Student: How does a nanobody grip a site where greasy side chains, exposed backbone and opposite charges sit close together, many of them on loops? That is the problem posed by EcaC from Kibdelosporangium sp. MJ126-NF4.

The target sequence is: MGMAARPIMQQPVDEKDHQRVREIVAEMDAALADLDATRFDARFTADAVFTTPAGQRFVGWEDITAYHQQALAAAPDGYRSHYTIDRLAFPTTDVAVVWVRQQVSLAEGTFSNVGTWVLIKKENTWWIHTIQNTGVK

The starting nanobody is: EVQLQASGGGLVQPGGSLRLSCAASGITVSDYLMSWYRQAPGKQREVVATIFPSGDLNYQDSVEGRFTISRDMAKNTVYLQMNSLKPEDTAVYFCNALDVLNGFPRYWGQGTQVTVSS

Co-folded model of the target and the binder:
């Protein structure tokens, strides 16, 4: 019995799902433009996990939104953020993985973070379960 | 407890040089966005030089080519080398640390006076 070849997990793209996932990223980008943590956190699952670019981990929506409320209240003057999607894949029809780049502008200059976002479709609604951020050196 | 101790200011003639130092405790300087700000009399405080956790640098246009920001990891210290000083560089200079990776905690050092005058 031979071993199977390495599978390609990417599923055929449902245009509605592809568009909805991109809209979620855009909604979060707009929330940051308004410094609105409530809107930014609206799509997290109750048991979501969020990791900052420095490796601080928050587990569960309540801890995540408490962190974002505090962080955005402390955002420096001139803070601007913009997300771009480097890659979007659907390893299964109900799972999306988004590779996101965040460019941040401050009075002190600009820098980037990258992130891997895992979204899960449940009952025809897409939710964010995991965001892992990494500071770009 | 975070402390930033800025030093190295003084009186210098136009064209001269000074080196400012910012010795940090309670943080590691490479984990923070480290900046030098300055404030001239009657003006708003402005950023003049920045070193990012990555090591990337940013300078205000008016000082680029004349000022150099650097850090010494062994001494946990950030420097501002100021060359070709002009009367316009006269200000109180402040060291600043900002955690851009964990929700923007910010710390200021006390100022050090730089005076460029004949």
């Amino acid at each position: 019995m031979g071993m199977a070849a390495r599978p390609i997990m990417q599923q055929p793209v449902d245009e509605k799902d592809h568009q909805r996932v991109r809209e979620i990223v855009a909604e979060m980008d707009a929330a940051l433009a308004d410094l609105d943590a409530t809107r930014f956190d609206a799509r997290f699952t109750a048991d979501a996990v969020f990791t900052t670019p420095a490796g601080q981990r928050f587990v569960g929506w309540e801890d995540i939104t408490a962190y974002h409320q505090q962080a955005l209240a402390a955002a420096p003057d001139g803070y601007r953020s913009h997300y771009t999607i480097d890659r979007l894949a659907f390893p299964t029809t109900d799972v999306a993985v988004v590779w996101v780049r965040q460019q941040v502008s401050l009075a002190e200059g600009t820098f980037s973070n990258v992130g891997t976002w895992v979204l899960i479709k449940k009952e025809n609604t897409w939710w964010i379960h995991t965001i892992q951020n990494t500071g770009v050196k | 407890e975070v402390q930033l101790q800025a030093s190295g200011g003084g009186l210098v003639q136009p064209g001269g040089s000074l080196r400012l130092s910012c010795a940090a405790s309670g943080i590691t300087v490479s984990d923070y966005l480290m900046s030098w700000y300055r404030q001239a009399p009657g003006k708003q405080r402005e950023v003049v030089a920045t070193i990012f956790p990555s090591g990337d640098l940013n300078y205000q246009d008016s000082v680029e080519g004349r000022f150099t920001i650097s850090r010494d990891m062994a001494k946990n210290t950030v420097y501002l080398q100021m060359n070709s000083l002009k009367p316009e560089d006269t200000a109180v200079y402040f060291c600043n640390a900002l955690d851009v990776l964990n929700g923007f905690p910010r710390y200021w050092g006390q100022g050090t006076q730089v005076t460029v005058s004949s």

Tutor: It has to cover nonpolar surface while giving buried polar groups a partner. All structures and binding changes here are computed predictions, not measurements. Numbering runs sequentially along each chain, without an antibody scheme.

At the start, binder L33, Y37, T50, N58 and R106 surround target E108. CDR2 lies against target G109 to F111 and K137, while CDR3 reaches target T52 to A54, Y67 and the stretch from A74 to Y79.

Student: The first trial is S54K+L98F+L101I. Binder S54 rests on target K137, L98 grazes target P76, L106 and E108, and L101 covers target P53 and A54. Does predicted binding improve over the start?

Tutor: No, it declines sharply, and no reliable pose emerges. Lysine may repel target K137, or the reshaped CDR3 side chains may fit poorly, but these effects cannot be separated.

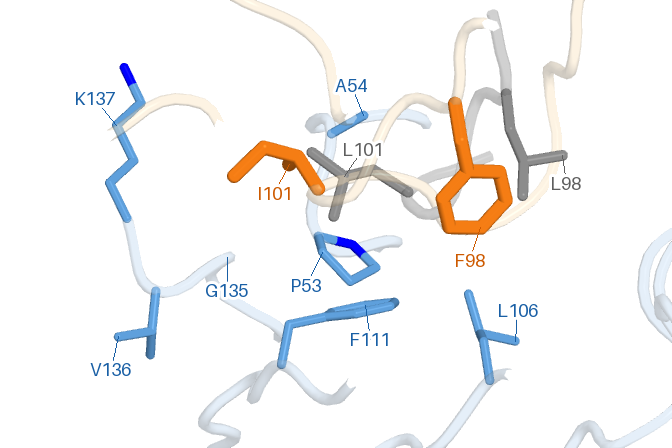
Binder L101I and L98F near target P53, A54 and L106, with old side chains gray, new ones orange and target residues blue. Here and below, any dashes link polar atoms that lie close in one sampled model; the text goes by what most predictions agree on, which may be fewer bonds.

Student: In S54T+G103I+R106Y, binder S54 starts against target K137, the G103 backbone hydrogen-bonds to target Y67, and R106 forms a salt bridge with target E108. Is this variant worth pursuing?

Tutor: No, it is predicted to bind far worse, with no dependable placement. Losing the charge pair or crowding the glycine's position could each contribute.

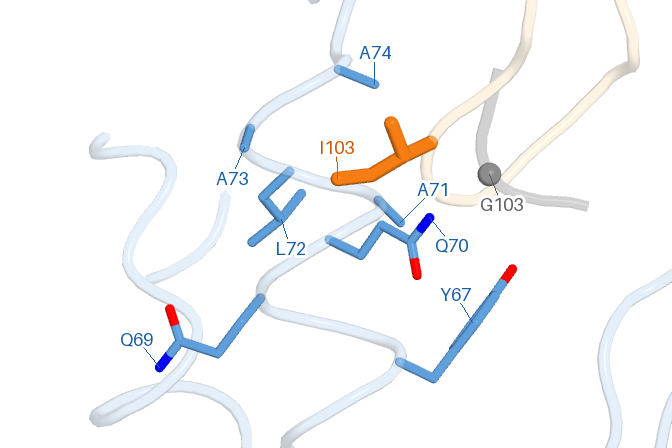
Binder G103I laid onto the earlier pose, near target Y67 and A71.

Student: Binder V29, in CDR1, has no lasting contact with the target. Would V29I be expected to raise or lower binding?

Tutor: Neither, most likely. Isoleucine makes no steady contact either, so its extra carbon probably has nothing to cover. Valine stays.

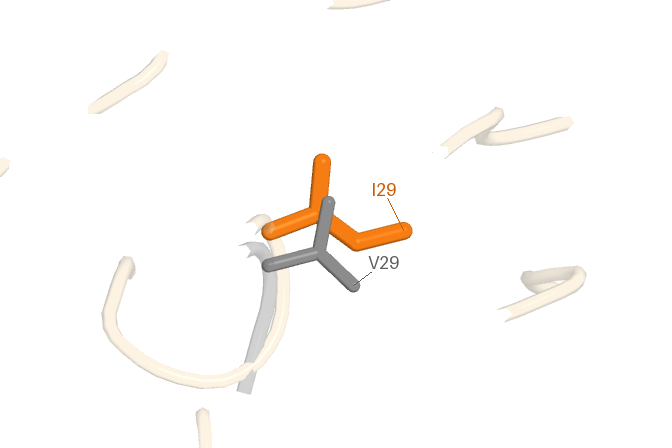
Binder V29I, with no target residue close enough to be drawn.

Student: Next is L98I+N102L+F104L. Binder L98 only brushes the target, N102 hydrogen-bonds to target T52, and F104 nestles against target A74, A75, P76 and Y79. Does binding improve?

Tutor: No, predicted binding declines, and the pose is uncertain. Leucine cannot make a side-chain hydrogen bond at 102 and offers less surface than a ring at 104. Either might matter.

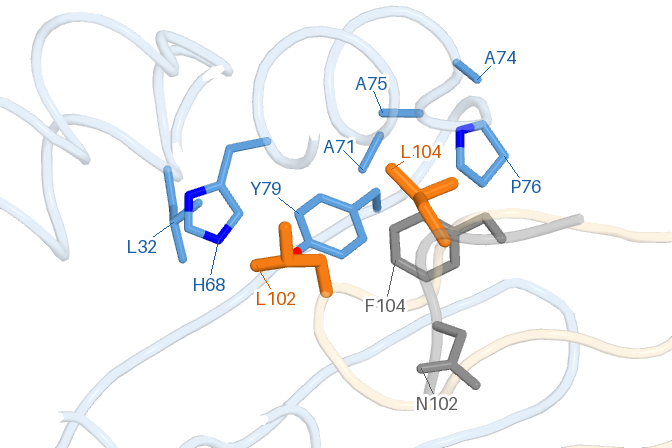
Binder F104L and N102L near target A74, A75, P76 and Y79.

Student: Is S54N alone worth pursuing, where the binder's serine leans on target K137?

Tutor: Not for binding, which is computed to be about unchanged. Asparagine leans on the same lysine, so one small polar residue seems to serve as well as the other. The start remains the best design so far.

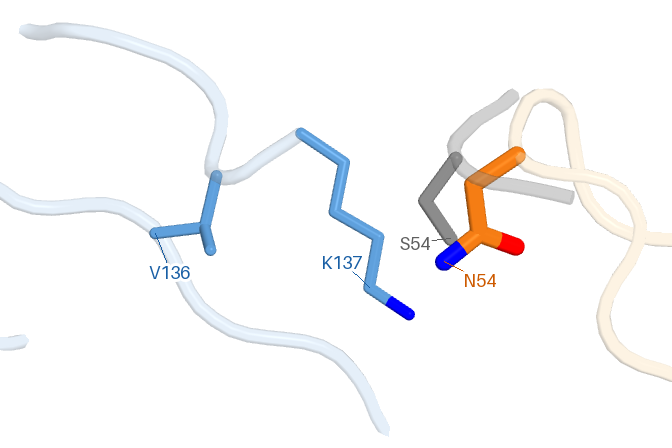
Binder S54N beside target V136 and K137.

Student: Binder L101 sits on target P53 and A54. Would L101R raise or lower predicted binding?

Tutor: Neither; it comes out about level and is not kept. Arginine retains those contacts, reaches target G135 and hydrogen-bonds to the backbone of target V136. The cost of drawing its charge out of water may cancel the gain.

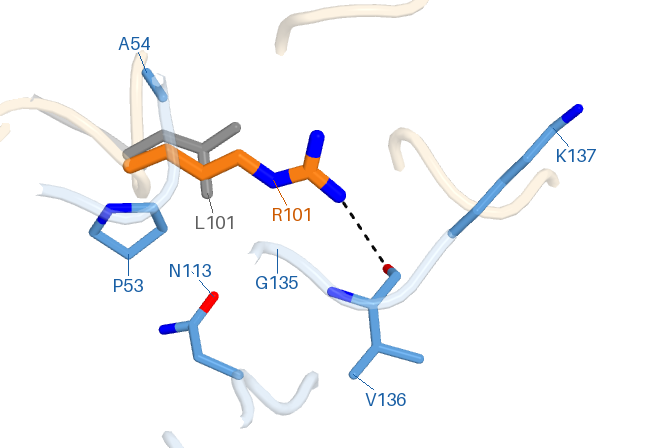
Binder L101R near target P53, A54, G135 and V136.

Student: Binder F52 lies along target G109, T110 and F111. Does F52Y improve on the best design so far?

Tutor: No, modelled binding declines, with no trustworthy pose. Tyrosine adds only a hydroxyl, which suggests that the ring's tip lacks either room or a polar partner.

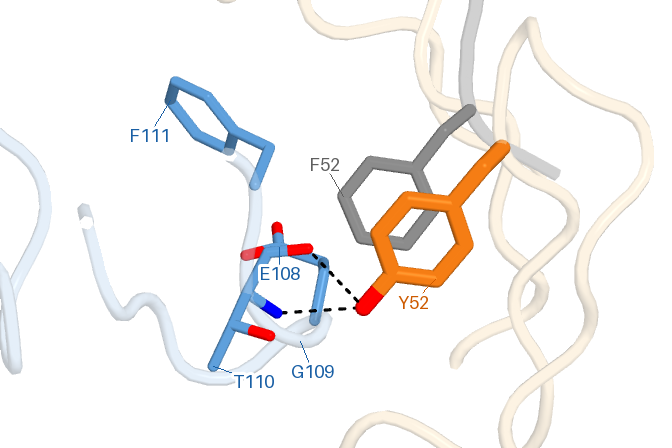
Binder F52Y beside target E108 to F111.

Student: L33K+S35H+N58Y centres on target E108. Binder L33 presses on it, S35 skims it, and N58 hydrogen-bonds to its backbone. Is that worth pursuing?

Tutor: No, it is predicted to bind far worse and finds no convincing pose. Lysine beside glutamate sounds attractive, but charges need suitable geometry, and these longer or bulkier side chains may together crowd the site.

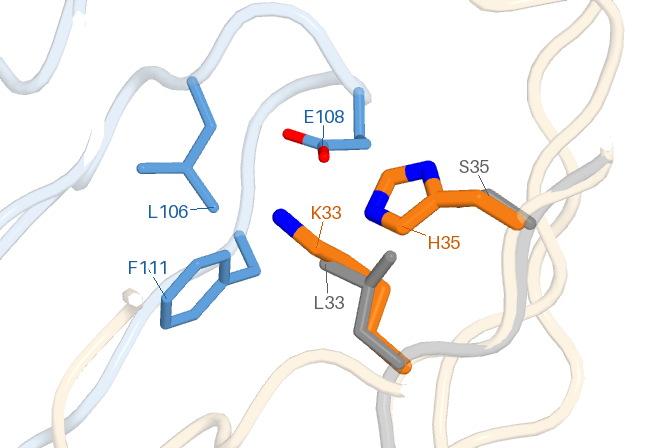
Binder L33K and S35H laid onto the earlier pose, near target L106, E108 and F111.

Student: What about T50N+F52S+N102Y? Binder T50 touches target E108, F52 covers target G109 to F111, and N102 bonds to target T52. Would binding be expected to rise or fall?

Tutor: Fall, most likely, and steeply. The pose is unresolved, but serine could leave the target's surface uncovered, and tyrosine could be too large at 102.

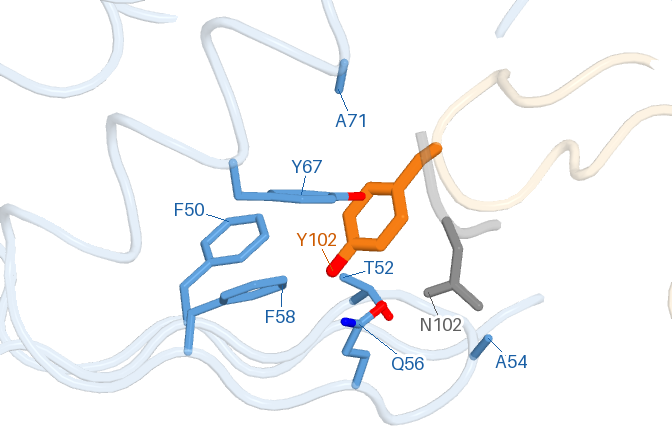
Binder N102Y laid onto the earlier pose, near target T52, Q56 and Y67.

Student: F52L+S54N+L101R changes the binder residues lying on target G109 to F111, on K137, and on P53 and A54, respectively. Does binding improve?

Tutor: Yes, predicted binding improves, and all three carry forward in the best design so far. Binder L52 and N54 keep their predecessors' contacts. R101 lies across target P53, A54 and G135, pairs backbone to backbone with A54, and hydrogen-bonds to N113 and the V136 backbone. Binder N102 gains contact with target A54 and a bond to Q56, while binder N58 loses its bond to target E108.

Since S54N and L101R are each neutral alone, the smaller leucine may let CDR3 settle more closely. But F52L is not tried alone, so the credit belongs to the combination.

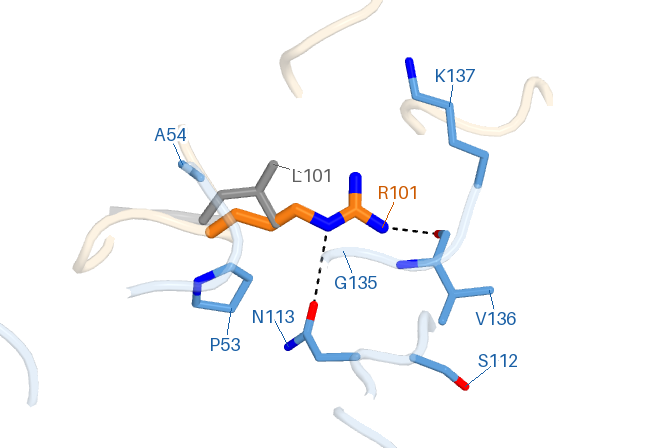
Binder L101R among target P53, A54, N113 and V136.

Student: Binder N102 now bonds to target T52 and Q56 and touches A54. Is N102L worth pursuing?

Tutor: No, it is computed to bind far worse. Leucine touches target A54 and Q56 without those hydrogen bonds. Binder R101 also loses its backbone pairing, and L52 leaves target G109 and T110. As leucine and asparagine are similar in size, the amide's polarity is probably what counts.

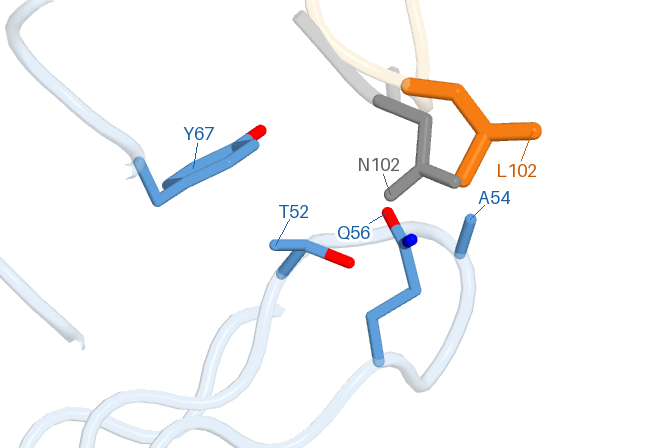
Binder N102L near target T52, A54 and Q56.

Student: Binder N54 rests against target K137. Would N54W be expected to raise or lower binding?

Tutor: Lower it, most likely. Tryptophan keeps that contact, reaches target F111 and bonds to the V136 backbone. Binder N58 regains its bond to target E108, though L52 slips off target T110. These contacts do not readily explain the decline.

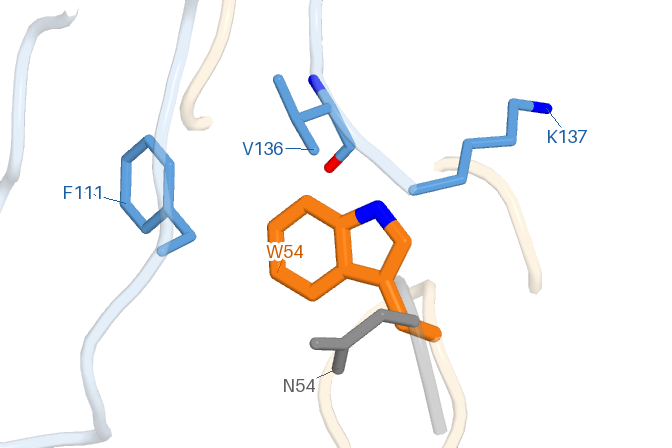
Binder N54W near target F111, V136 and K137.

Student: Binder R101 spans target P53, A54, N113, G135 and V136. Does R101I improve on the best design so far?

Tutor: No, predicted binding drops greatly, with no reliable pose. Isoleucine lacks arginine's reach and hydrogen-bond donors. Yet leucine matches arginine in the starting design, so perhaps this version depends more on arginine, or isoleucine's branch near the backbone fits badly.

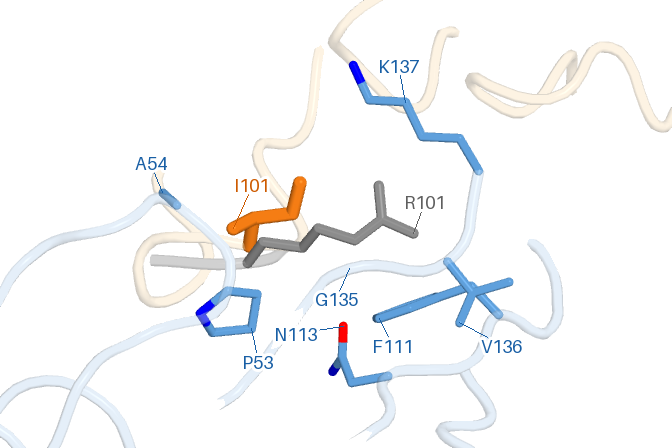
Binder R101I near target P53, A54, N113 and G135.

Student: The binder's own P53 has no steady contact with the target. Is P53D worth pursuing?

Tutor: Yes, it is predicted to bind better, and it joins the best design so far. Aspartate only grazes target K137, while binder R101 gains contact with target F111. Attraction to the lysine, or freeing CDR2 from proline's rigidity, may help; so light a contact cannot settle which.

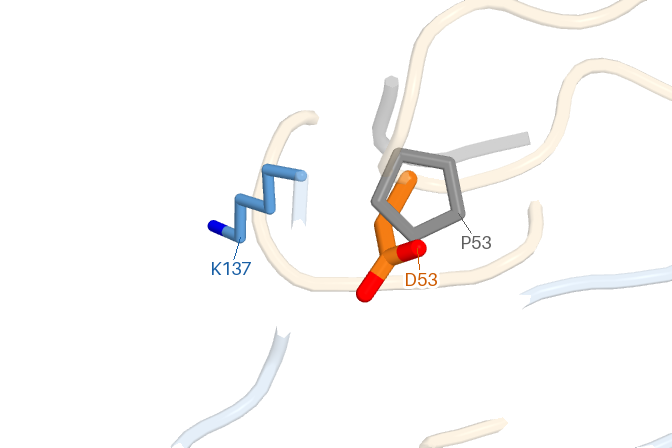
Binder P53D near target K137.

Student: Consider R101N+N102G+F104W. Binder R101 bridges target A54, N113 and V136, N102 bonds to target T52 and Q56, and F104 sits on target A74 to P76 and Y79. Would binding rise or fall?

Tutor: It is expected to fall a long way, and no pose is convincing. Shortening 101 and 102 probably dismantles their hydrogen bonds, and tryptophan's own effect cannot be told apart.

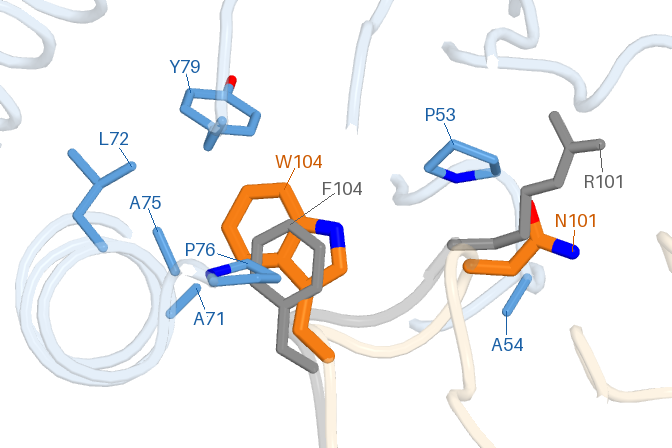
Binder R101N and F104W near target P53, A54, P76 and Y79.

Student: In L33I+V100Y+R101I, binder L33 starts on target E108, V100 on target F111, and R101 in that same network. Does binding improve?

Tutor: No, modelled binding declines heavily, leaving the placement unclear. R101I is already damaging alone and may be enough to account for this.

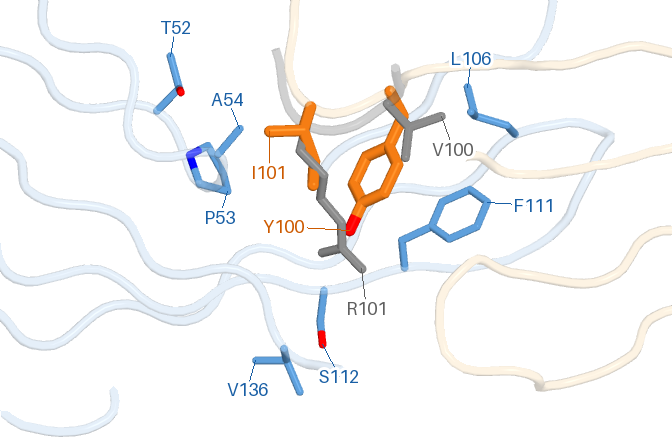
Binder R101I and V100Y near target P53, A54, L106 and F111.

Student: Is L52F+R101D+G103L worth pursuing? Binder L52 now touches target E108 and G109, R101 holds its network, and the G103 backbone bonds to target Y67.

Tutor: No, it is predicted to bind far worse. Binder F52 touches target G109, and L103 meets target Y79 without the Y67 bond. Binder D101 stays on target P53 and A54 but loses arginine's hydrogen bonds. Both D101 and binder D53 form salt bridges with target K137, while binder D31 loses its own. The new charge pairs apparently cannot repay the losses.

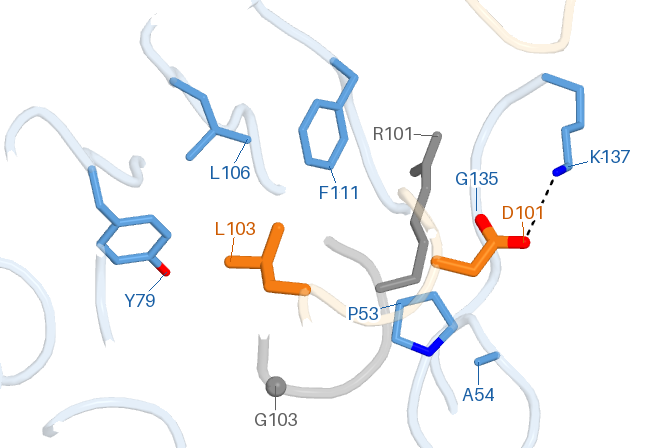
Binder R101D and G103L near target P53, A54, Y79 and K137.

Student: Binder V100 sits against target F111. Would V100Y alone be expected to raise or lower binding?

Tutor: Lower it, most likely by a lot. Tyrosine touches target L106 as well as F111, and contacts shift elsewhere. Binder L33 gains target F111 and V47 gains target A107, but D31 loses its salt bridge and L52 leaves target G109. The large ring may push the binder into a poorer seat.

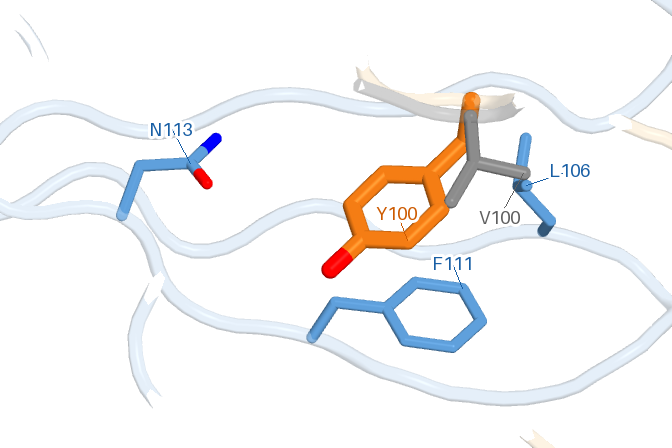
Binder V100Y near target L106, F111 and N113.

Student: Which design comes out best overall?

Tutor: The one carrying F52L+P53D+S54N+L101R. Its predicted binding is far better than the start's, with moderate confidence in the modelled interface.

Its sequence is: EVQLQASGGGLVQPGGSLRLSCAASGITVSDYLMSWYRQAPGKQREVVATILDNGDLNYQDSVEGRFTISRDMAKNTVYLQMNSLKPEDTAVYFCNALDVRNGFPRYWGQGTQVTVSS

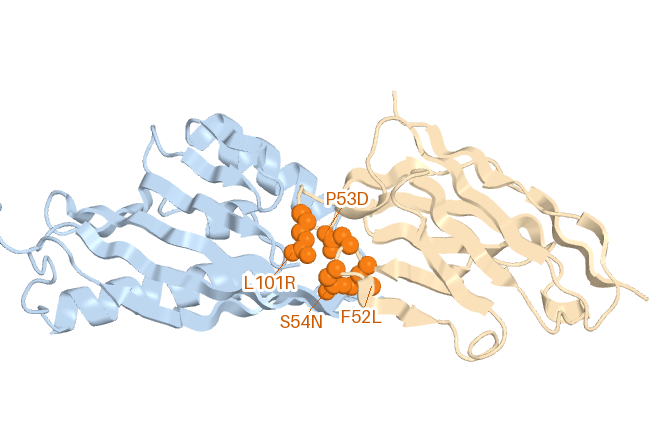
The whole final complex, with the target pale blue, the binder pale orange and the side chains that differ from the start as orange spheres.

Student: So what does this target want from a binder?

Tutor: The predictions favor a CDR3 with compact V100 on target F111, long R101 bonding to target N113 and nearby backbone, and an amide at 102 for target T52 and Q56. They also favor keeping G103 by target Y67, F104 on the target patch around P76, and L33, T50 and N58 around target E108, though these change only in groups.

In CDR2, they favor leucine at 52 in company with N54 and R101, and aspartate at 53, which joins binder D31 near target K137. They disfavor tyrosine at binder 52 or 100, tryptophan at 54, isoleucine at 101 and leucine at 102. Extra bulk can add contacts while lowering predicted binding, so the favored binder pairs modest nonpolar side chains with well-placed hydrogen bonds.